# Editing a minibinder against a BrnT-like toxin

This site on the BrnT-like toxin from Bippervirus sets hydrophobic side chains beside an acid-rich loop. A binder has to cover the greasy surface while finding partners for the charges and backbone groups it shields from water. All structures and binding effects described here are computed, not measured.

Target: MGQTVKIASRARRHGGGRARIIAAMRHCQDPQVSEDRPGVVEFRGLDDHGKGLVILVRDGDRRPNELVVFHVHPVAFYR

Starting binder, 92 residues: MSERQRAFRELVREFARELRRAGIPVRRGPLSLLGVPLPSPEEYRKHRRRILRIAREVVARYARRQGRREPTADERLIFRLVVFLLAQQGRQ

Modelled complex:
């Protein structure tokens, strides 16, 4: 029984396809726990084309093995 | 750095150490998480049940060391994120 990821439709409005989001998450070296919201983790990483993304992830509400990406936005200059 | 961020990093590193202790091969790979050595996709598929059990044990033990019966939402999320990313690193 593995973990699945749901990408909320609002998170996709900045061109965040699933493969792109997952690549950025893999490339993030130091995910940040949200200071403001318990249970939220922020990933900052590059997709496979060198474009930076900020990705917010939380536990799913309805399924025990579901993660939800609820926010994605690009960043212009990533180091 | 916040106390919750420190806990996140500690849990990831402890998970990597416990995998080594259990004899599961680990190496640096395409998953960048804190630079820790983690199982390859092949080793994850081969040892999936053991790896999942170790992840749960690490999180539960950490919560107990903090004086709690249950992991926090952050601690549970860490476990699920790491497991998800291990499963995905072979799908490029």
């Amino acid at each position: 029984m593995g973990q699945t990821v749901k990408i909320a439709s609002r998170a996709r409005r900045h061109g965040g396809g699933r493969a792109r989001i997952i690549a950025a998450m893999r490339h993030c070296q130091d995910p940040q726990v949200s200071e403001d919201r318990p249970g939220v983790v922020e990933f900052r990483g590059l997709d496979d084309h060198g474009k930076g993304l900020v990705i917010l992830v939380r536990d799913g509400d309805r399924r025990p093995n579901e993660l939800v990406v609820f926010h994605v936005h690009p960043v212009a200059f990533y180091r | 750095m916040s106390e919750r961020q420190r806990a996140f990093r500690e849990l990831v590193r402890e998970f990597a150490r416990e995998l080594r202790r259990a004899g599961i091969p680990v190496r640096r790979g395409p998953l960048s998480l804190l630079g820790v050595p983690l199982p390859s996709p092949e080793e994850y598929r081969k040892h999936r049940r053991r790896i999942l059990r170790i992840a749960r044990e690490v999180v539960a033990r950490y919560a107990r060391r903090q004086g709690r019966r249950e992991p926090t939402a952050d601690e549970r999320l860490i476990f699920r994120l790491v497991v998800f990313l291990l499963a995905q690193q072979g799908r490029q």

At the start, the binder's helix 3 lays L77, L81, F84 and L85 across the target's strands and adjoining helix. Helix 1 and a binder loop follow the target loop from Q29 to S34. Each mutant is compared with the parent, the best design up to that point, and its edits are discarded unless it becomes the new parent.

## L34D and R80M

This pair is predicted to destabilize the complex. M80 gives up the salt bridge to target D59 and lies along target P64 to L67. Binder position 34 loses its backbone pairing with target Q29 and instead hydrogen-bonds to target D30, placing acid beside acid. The pose shifts, and either edit could be responsible.

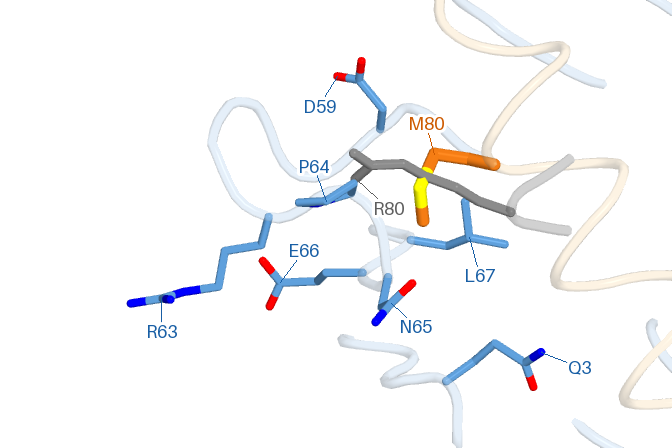
R80M near target D59, P64 and L67, with the old side chain gray, the new one orange and target residues blue. These views use one predicted model apiece and draw its polar contacts as dashes; some don't hold up in repeat predictions, and the text doesn't count them.

## F8M, L34P and Q88V

Predicted affinity decreases with these edits. Proline has no amide hydrogen to donate, which probably explains the lost backbone bond from position 34 to target Q29. M8 keeps target V33 but releases P31, and V88 moves from target I22 to R26. Their separate effects are unknown.

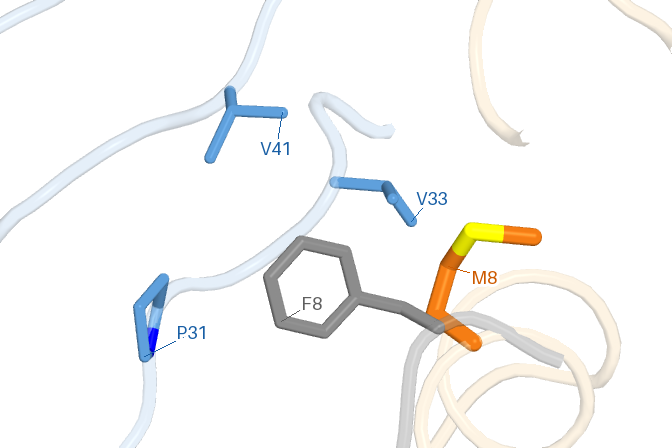
F8M with target P31, V33 and V41.

## A73R

A73R is predicted to stabilize the complex and becomes the parent. The alanine had no lasting target contact, whereas arginine reaches from helix 3 to rest against target G39 and form a salt bridge with D59. Extra positive charge beside this acid is the likely benefit.

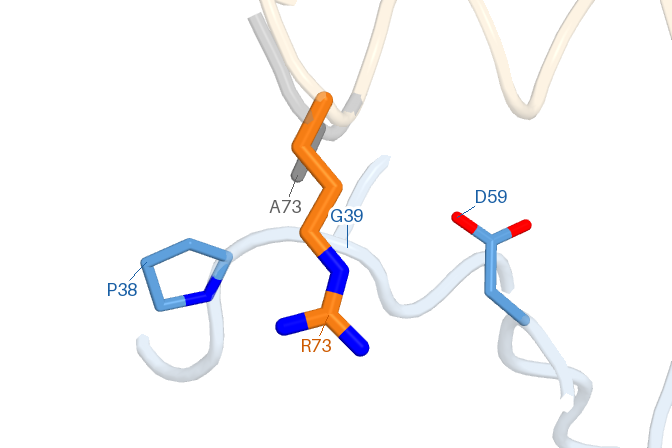
A73R with target P38, G39 and D59.

## L52A, R80A and F84M

Together these are predicted to be severely damaging, and no reliable binding mode emerges. Alanine cannot replace R80's bonds to target D59 and the P64 backbone, and methionine lacks the ring that covered target V5, I22 and L67. Binder L52 had no stable contact, though it might support the fold.

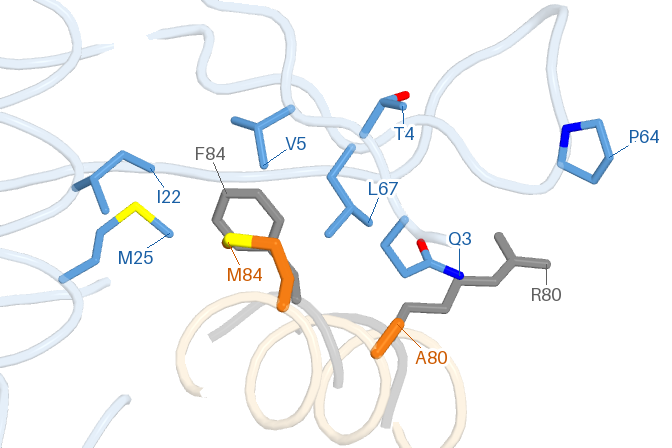
F84M and R80A with target Q3, V5, I22, P64 and L67.

## L81Y, L85E and Q88N

Predicted affinity is far lower for this mutant, whose placement is uncertain. Binder L81 sat among target V41, F43, V57 and L67, and L85 against M25 and F43. A bulky phenol and a carboxylate plausibly suit that greasy surface poorly, while N88 shortens the side chain that reached target I22.

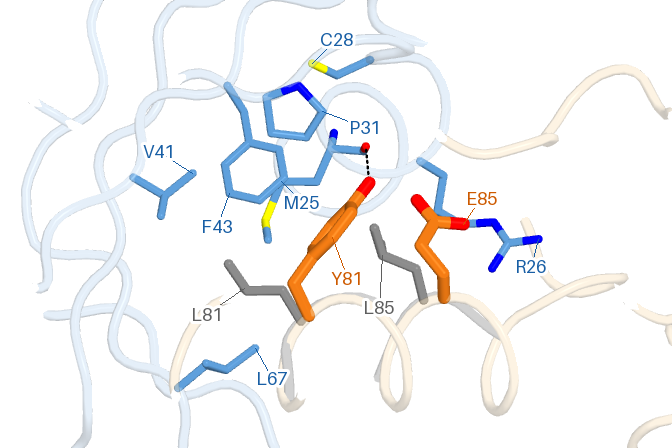
L81Y and L85E with target M25, V41, F43 and L67.

## D74L, R80M and F84R

This combination is predicted to destabilize the complex greatly, leaving no dependable pose. L74 cannot make aspartate's hydrogen bond to the target G39 backbone, M80 cannot pair with target D59, and R84 brings charge to a largely hydrophobic patch. Any of these could contribute.

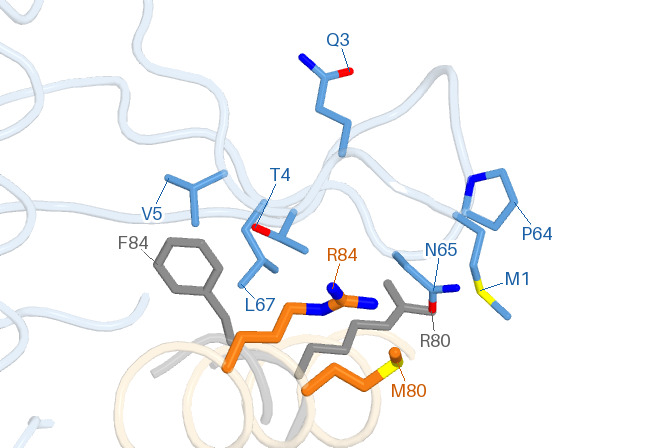
F84R and R80M with target Q3, V5, P64 and L67.

## Q5N and R80K

Here predicted affinity decreases sharply. K80 preserves arginine's contacts, including the salt bridge to target D59, although binder R73 loses its own. The shorter N5 bonds to target Q32 and the V33 backbone but misses D30 and P31. The local changes point toward position 5 without isolating it.

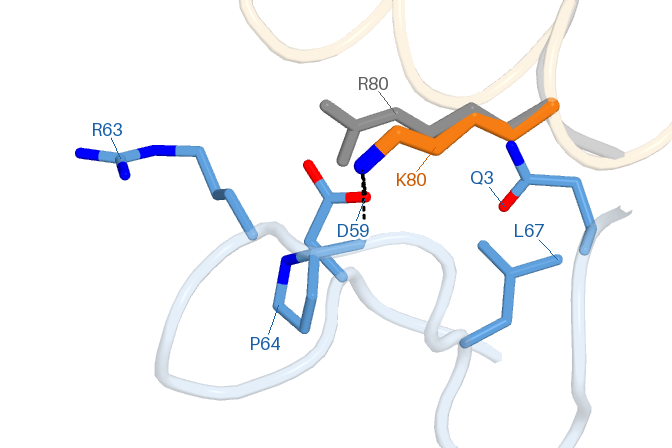
R80K with target Q3, D59, P64 and L67.

## F8S, R48S and Q88V

These edits are predicted to be highly damaging. S8 only grazes target V33, S48 abandons arginine's hydrogen bond to the target M1 backbone, and V88 trades target I22 for R26. The binder also shifts, and its Q5 loses the bonds to target D30 and P31, so the cost may be widely spread.

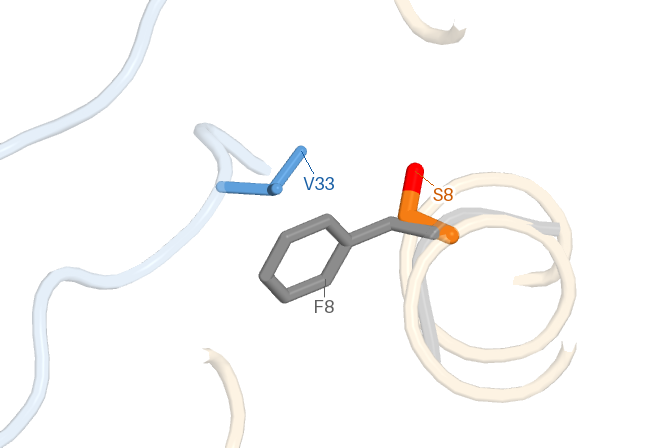
F8S near target V33, with the old binder superposed on the new pose.

## R4Y, Q5K and L77A

Predicted affinity is much lower, and the complex cannot be modelled with confidence. Binder R4 and Q5 both hydrogen-bonded to the target loop's backbone, while L77 covered target G39 to V41, R58 and D59. Disturbing both helices' footholds at once probably leaves too little to orient the binder.

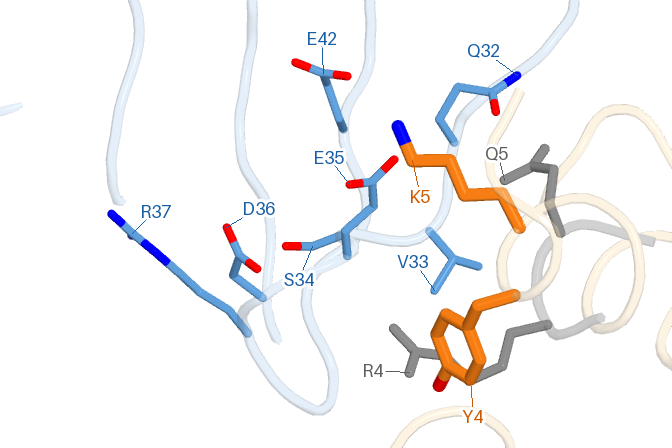
Q5K and R4Y with target Q32, V33, S34 and E35.

## F84W

F84W is predicted to destabilize the complex. The indole keeps target Q3, V5 and I22 and gains M25, but lets go of T4 and L67. Binder S32 also loses its backbone bond to target R26. In this parent, the larger ring seems to displace more than it adds.

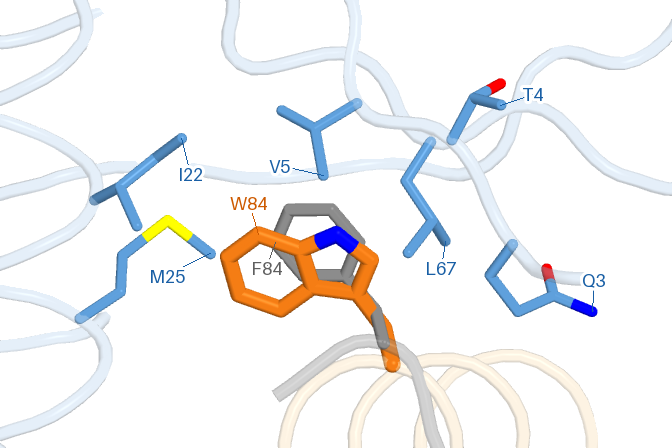
F84W with target Q3, V5, I22, M25 and L67.

## L31F, S32T and L81M

Predicted affinity is lower with this set. F31 leaves target R26, and T32 loses the backbone bond to that residue. M81 retains target V41 and F43 but exchanges V57 and L67 for P31, suggesting that branched leucine fits the strands better. Binder Q5 and R9 also lose target D30, which obscures the cause.

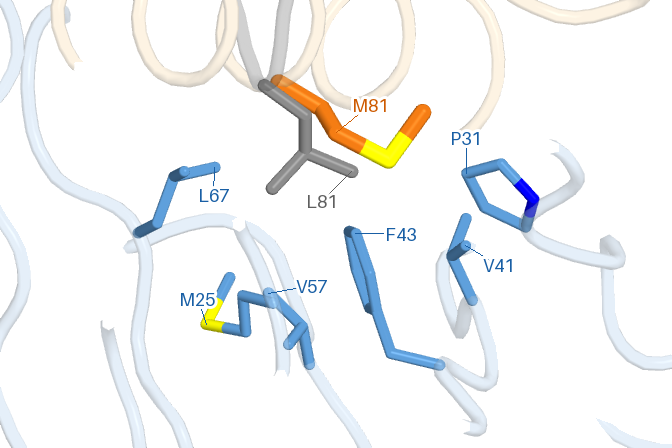
L81M with target P31, V41, F43, V57 and L67.

## Q5N

On its own, Q5N is predicted to be damaging. One methylene shorter, the amide gives up target D30 and the P31 backbone for Q32 and E35, while still holding the V33 backbone. Glutamine's reach appears to matter more than simply finding hydrogen-bond partners.

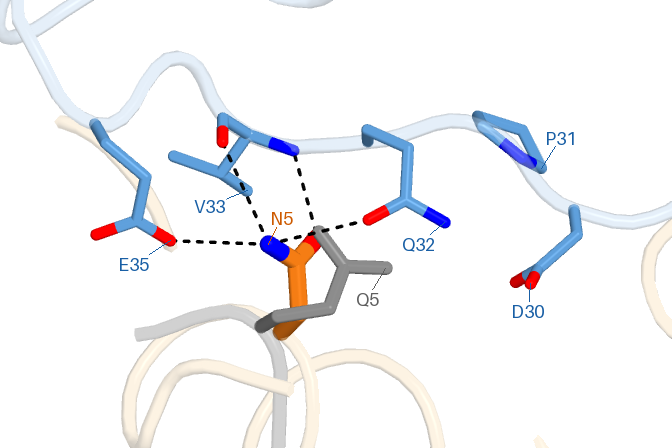
Q5N with target D30, P31, Q32, V33 and E35.

## L85W

With L85W, predicted affinity decreases. Tryptophan hydrogen-bonds to the target backbone at R26 and C28 but leaves M25 and F43, which leucine covered. Binder L31 and S32 lose their hold on target R26, so the new bonding probably fails to repay what it displaces.

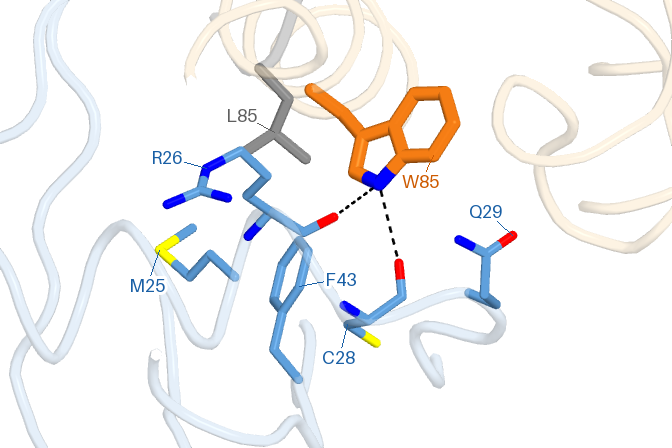
L85W with target M25, R26, C28 and F43.

## Q5N and L33W

This pair is predicted to destabilize the complex strongly. N5 again misses target D30 and P31, and W33 touches only target P31, as leucine did. Binder S32 loses its bond to target R26, and R73 its salt bridge. The penalty exceeds that of Q5N alone, suggesting that W33 is costly in this setting.

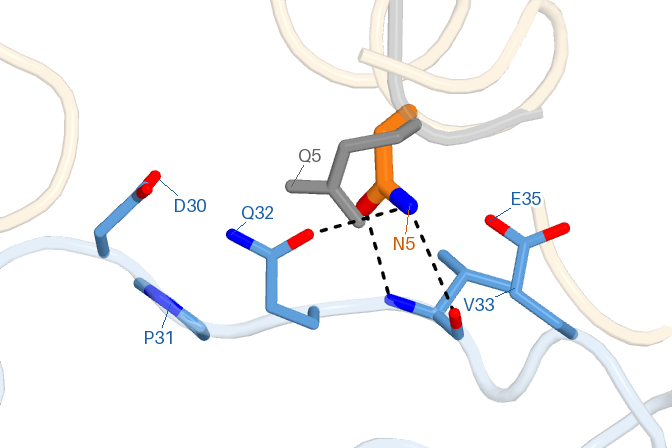
Q5N with target D30, P31, Q32, V33 and E35.

## L33W, F84W and L85W

Predicted affinity increases, and this mutant becomes the parent. W84 now reaches target M25 while keeping L67. W85 bonds to the target R26 and C28 backbone, and W33 spreads over target Q29, P31 and F43. Each edit fared badly before, so the rings appear to cooperate, perhaps because W33 and W84 cover the surface that L85 vacates.

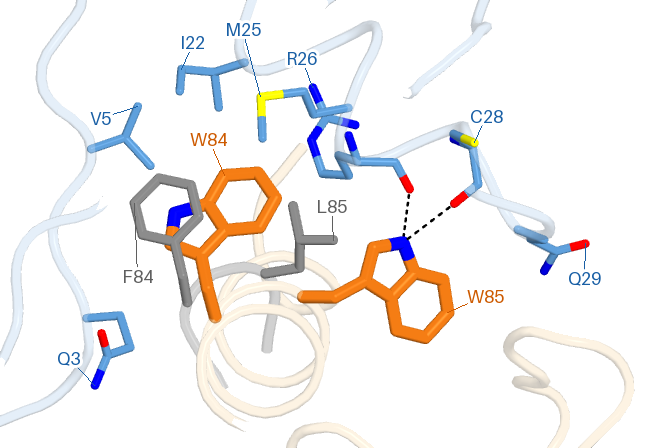
F84W and L85W with target V5, I22, M25, R26 and C28.

## R4N

R4N is predicted to be very damaging. Arginine hydrogen-bonded to the target backbone at S34 and E35, while asparagine merely rests against target V33. A long, positively charged donor seems well matched to the carbonyls of this acidic loop.

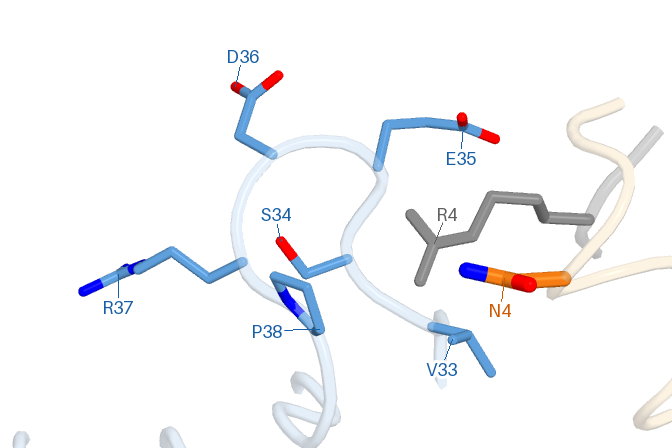
R4N with target V33, S34, E35 and R37.

## E10R and R80K

These edits are predicted to be advantageous and are carried forward. K80 holds target D59 and the P64 backbone as arginine did, and also touches target L67. Position 10 contacts the target in neither form, though its charge reversal might complement the acidic loop from a distance. Neither edit can be credited separately.

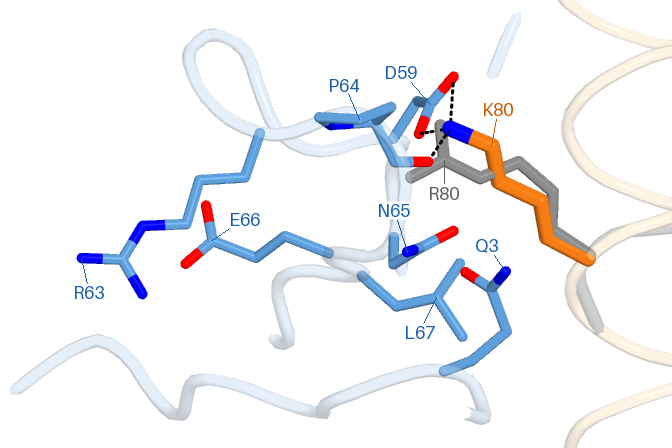
R80K with target Q3, D59, P64 and L67.

## F8A, L34M and L52E

Predicted affinity is higher, making this the new parent. A8 surrenders most of phenylalanine's contact with target V33 and V41, M34 keeps the backbone pairing with target Q29, and E52 only brushes target M1 and G2. Binder R4 gains a bond to the target R37 backbone. The contacts explain the gain poorly, but they suggest that the ring at position 8 is dispensable here.

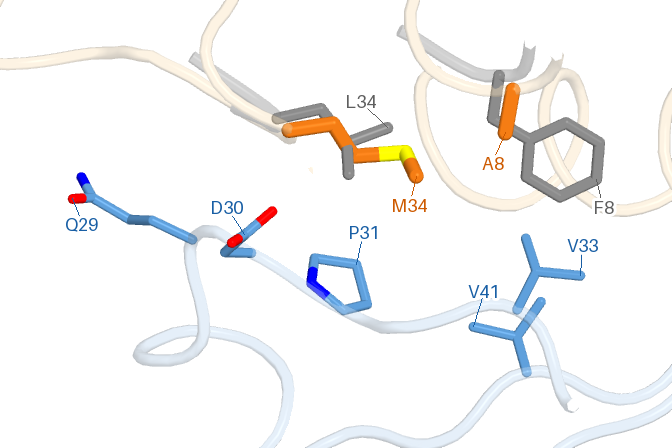
L34M and F8A with target Q29, P31, V33 and V41.

## S32T and E52L

Predicted affinity decreases steeply with this pair. T32 gains hydrogen bonds to target Q29 and D30, while L52 stays at the fringe near target M1. Binder Q5, however, loses target Q32 and the P31 backbone. The new bonds may pull the interface out of register, but the contacts leave so large a drop unexplained.

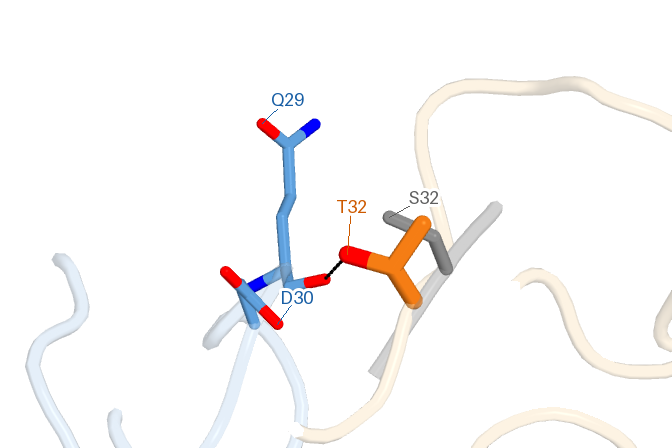
S32T near target Q29 and D30, with the old binder superposed on the new pose.

## What this target wants

The best design carries F8A, E10R, L33W, L34M, L52E, A73R, R80K, F84W and L85W. Its predicted affinity is far higher than the starting binder's, and its interface is confidently modelled.

Final binder: MSERQRAARRLVREFARELRRAGIPVRRGPLSWMGVPLPSPEEYRKHRRRIERIAREVVARYARRQGRREPTRDERLIFKLVVWWLAQQGRQ

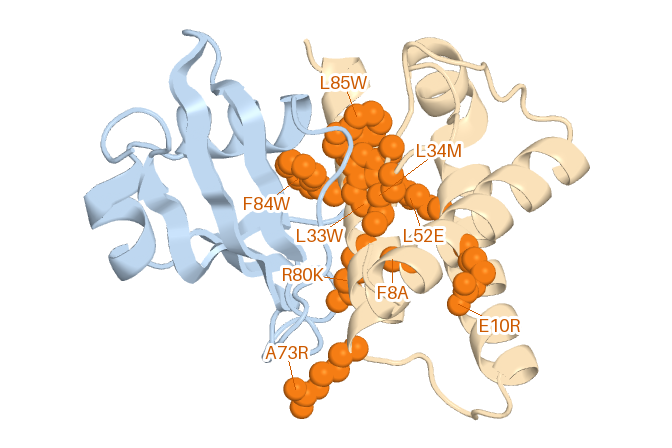
The final complex, with the target pale blue, the binder pale orange and side chains that differ from the start as orange spheres.

The predictions favor a hydrophobic helix 3, with leucines at binder positions 77 and 81 over the target strands around V41. Tryptophans at 33, 84 and 85 are favored as a set: W33 against target Q29 and P31, W84 over V5, I22, M25 and L67, and W85 at the R26 and C28 backbone.

Around this core, they favor long polar side chains. Binder R4 and Q5 grip the target loop's backbone, R9 pairs with target D30, and a cation at 80 pairs with target D59. Arginine at 73 is also favored, although its salt bridge is not evident in the final model. Position 34 should keep its backbone bond to target Q29.

The predictions argue against shortening binder residues 4 or 5 and against adding tryptophan at 84 or 85 alone. Less certainly, since these edits came in groups, they disfavor a neutral residue at 80, charge at 84 or 85, threonine at 32, and proline or aspartate at 34.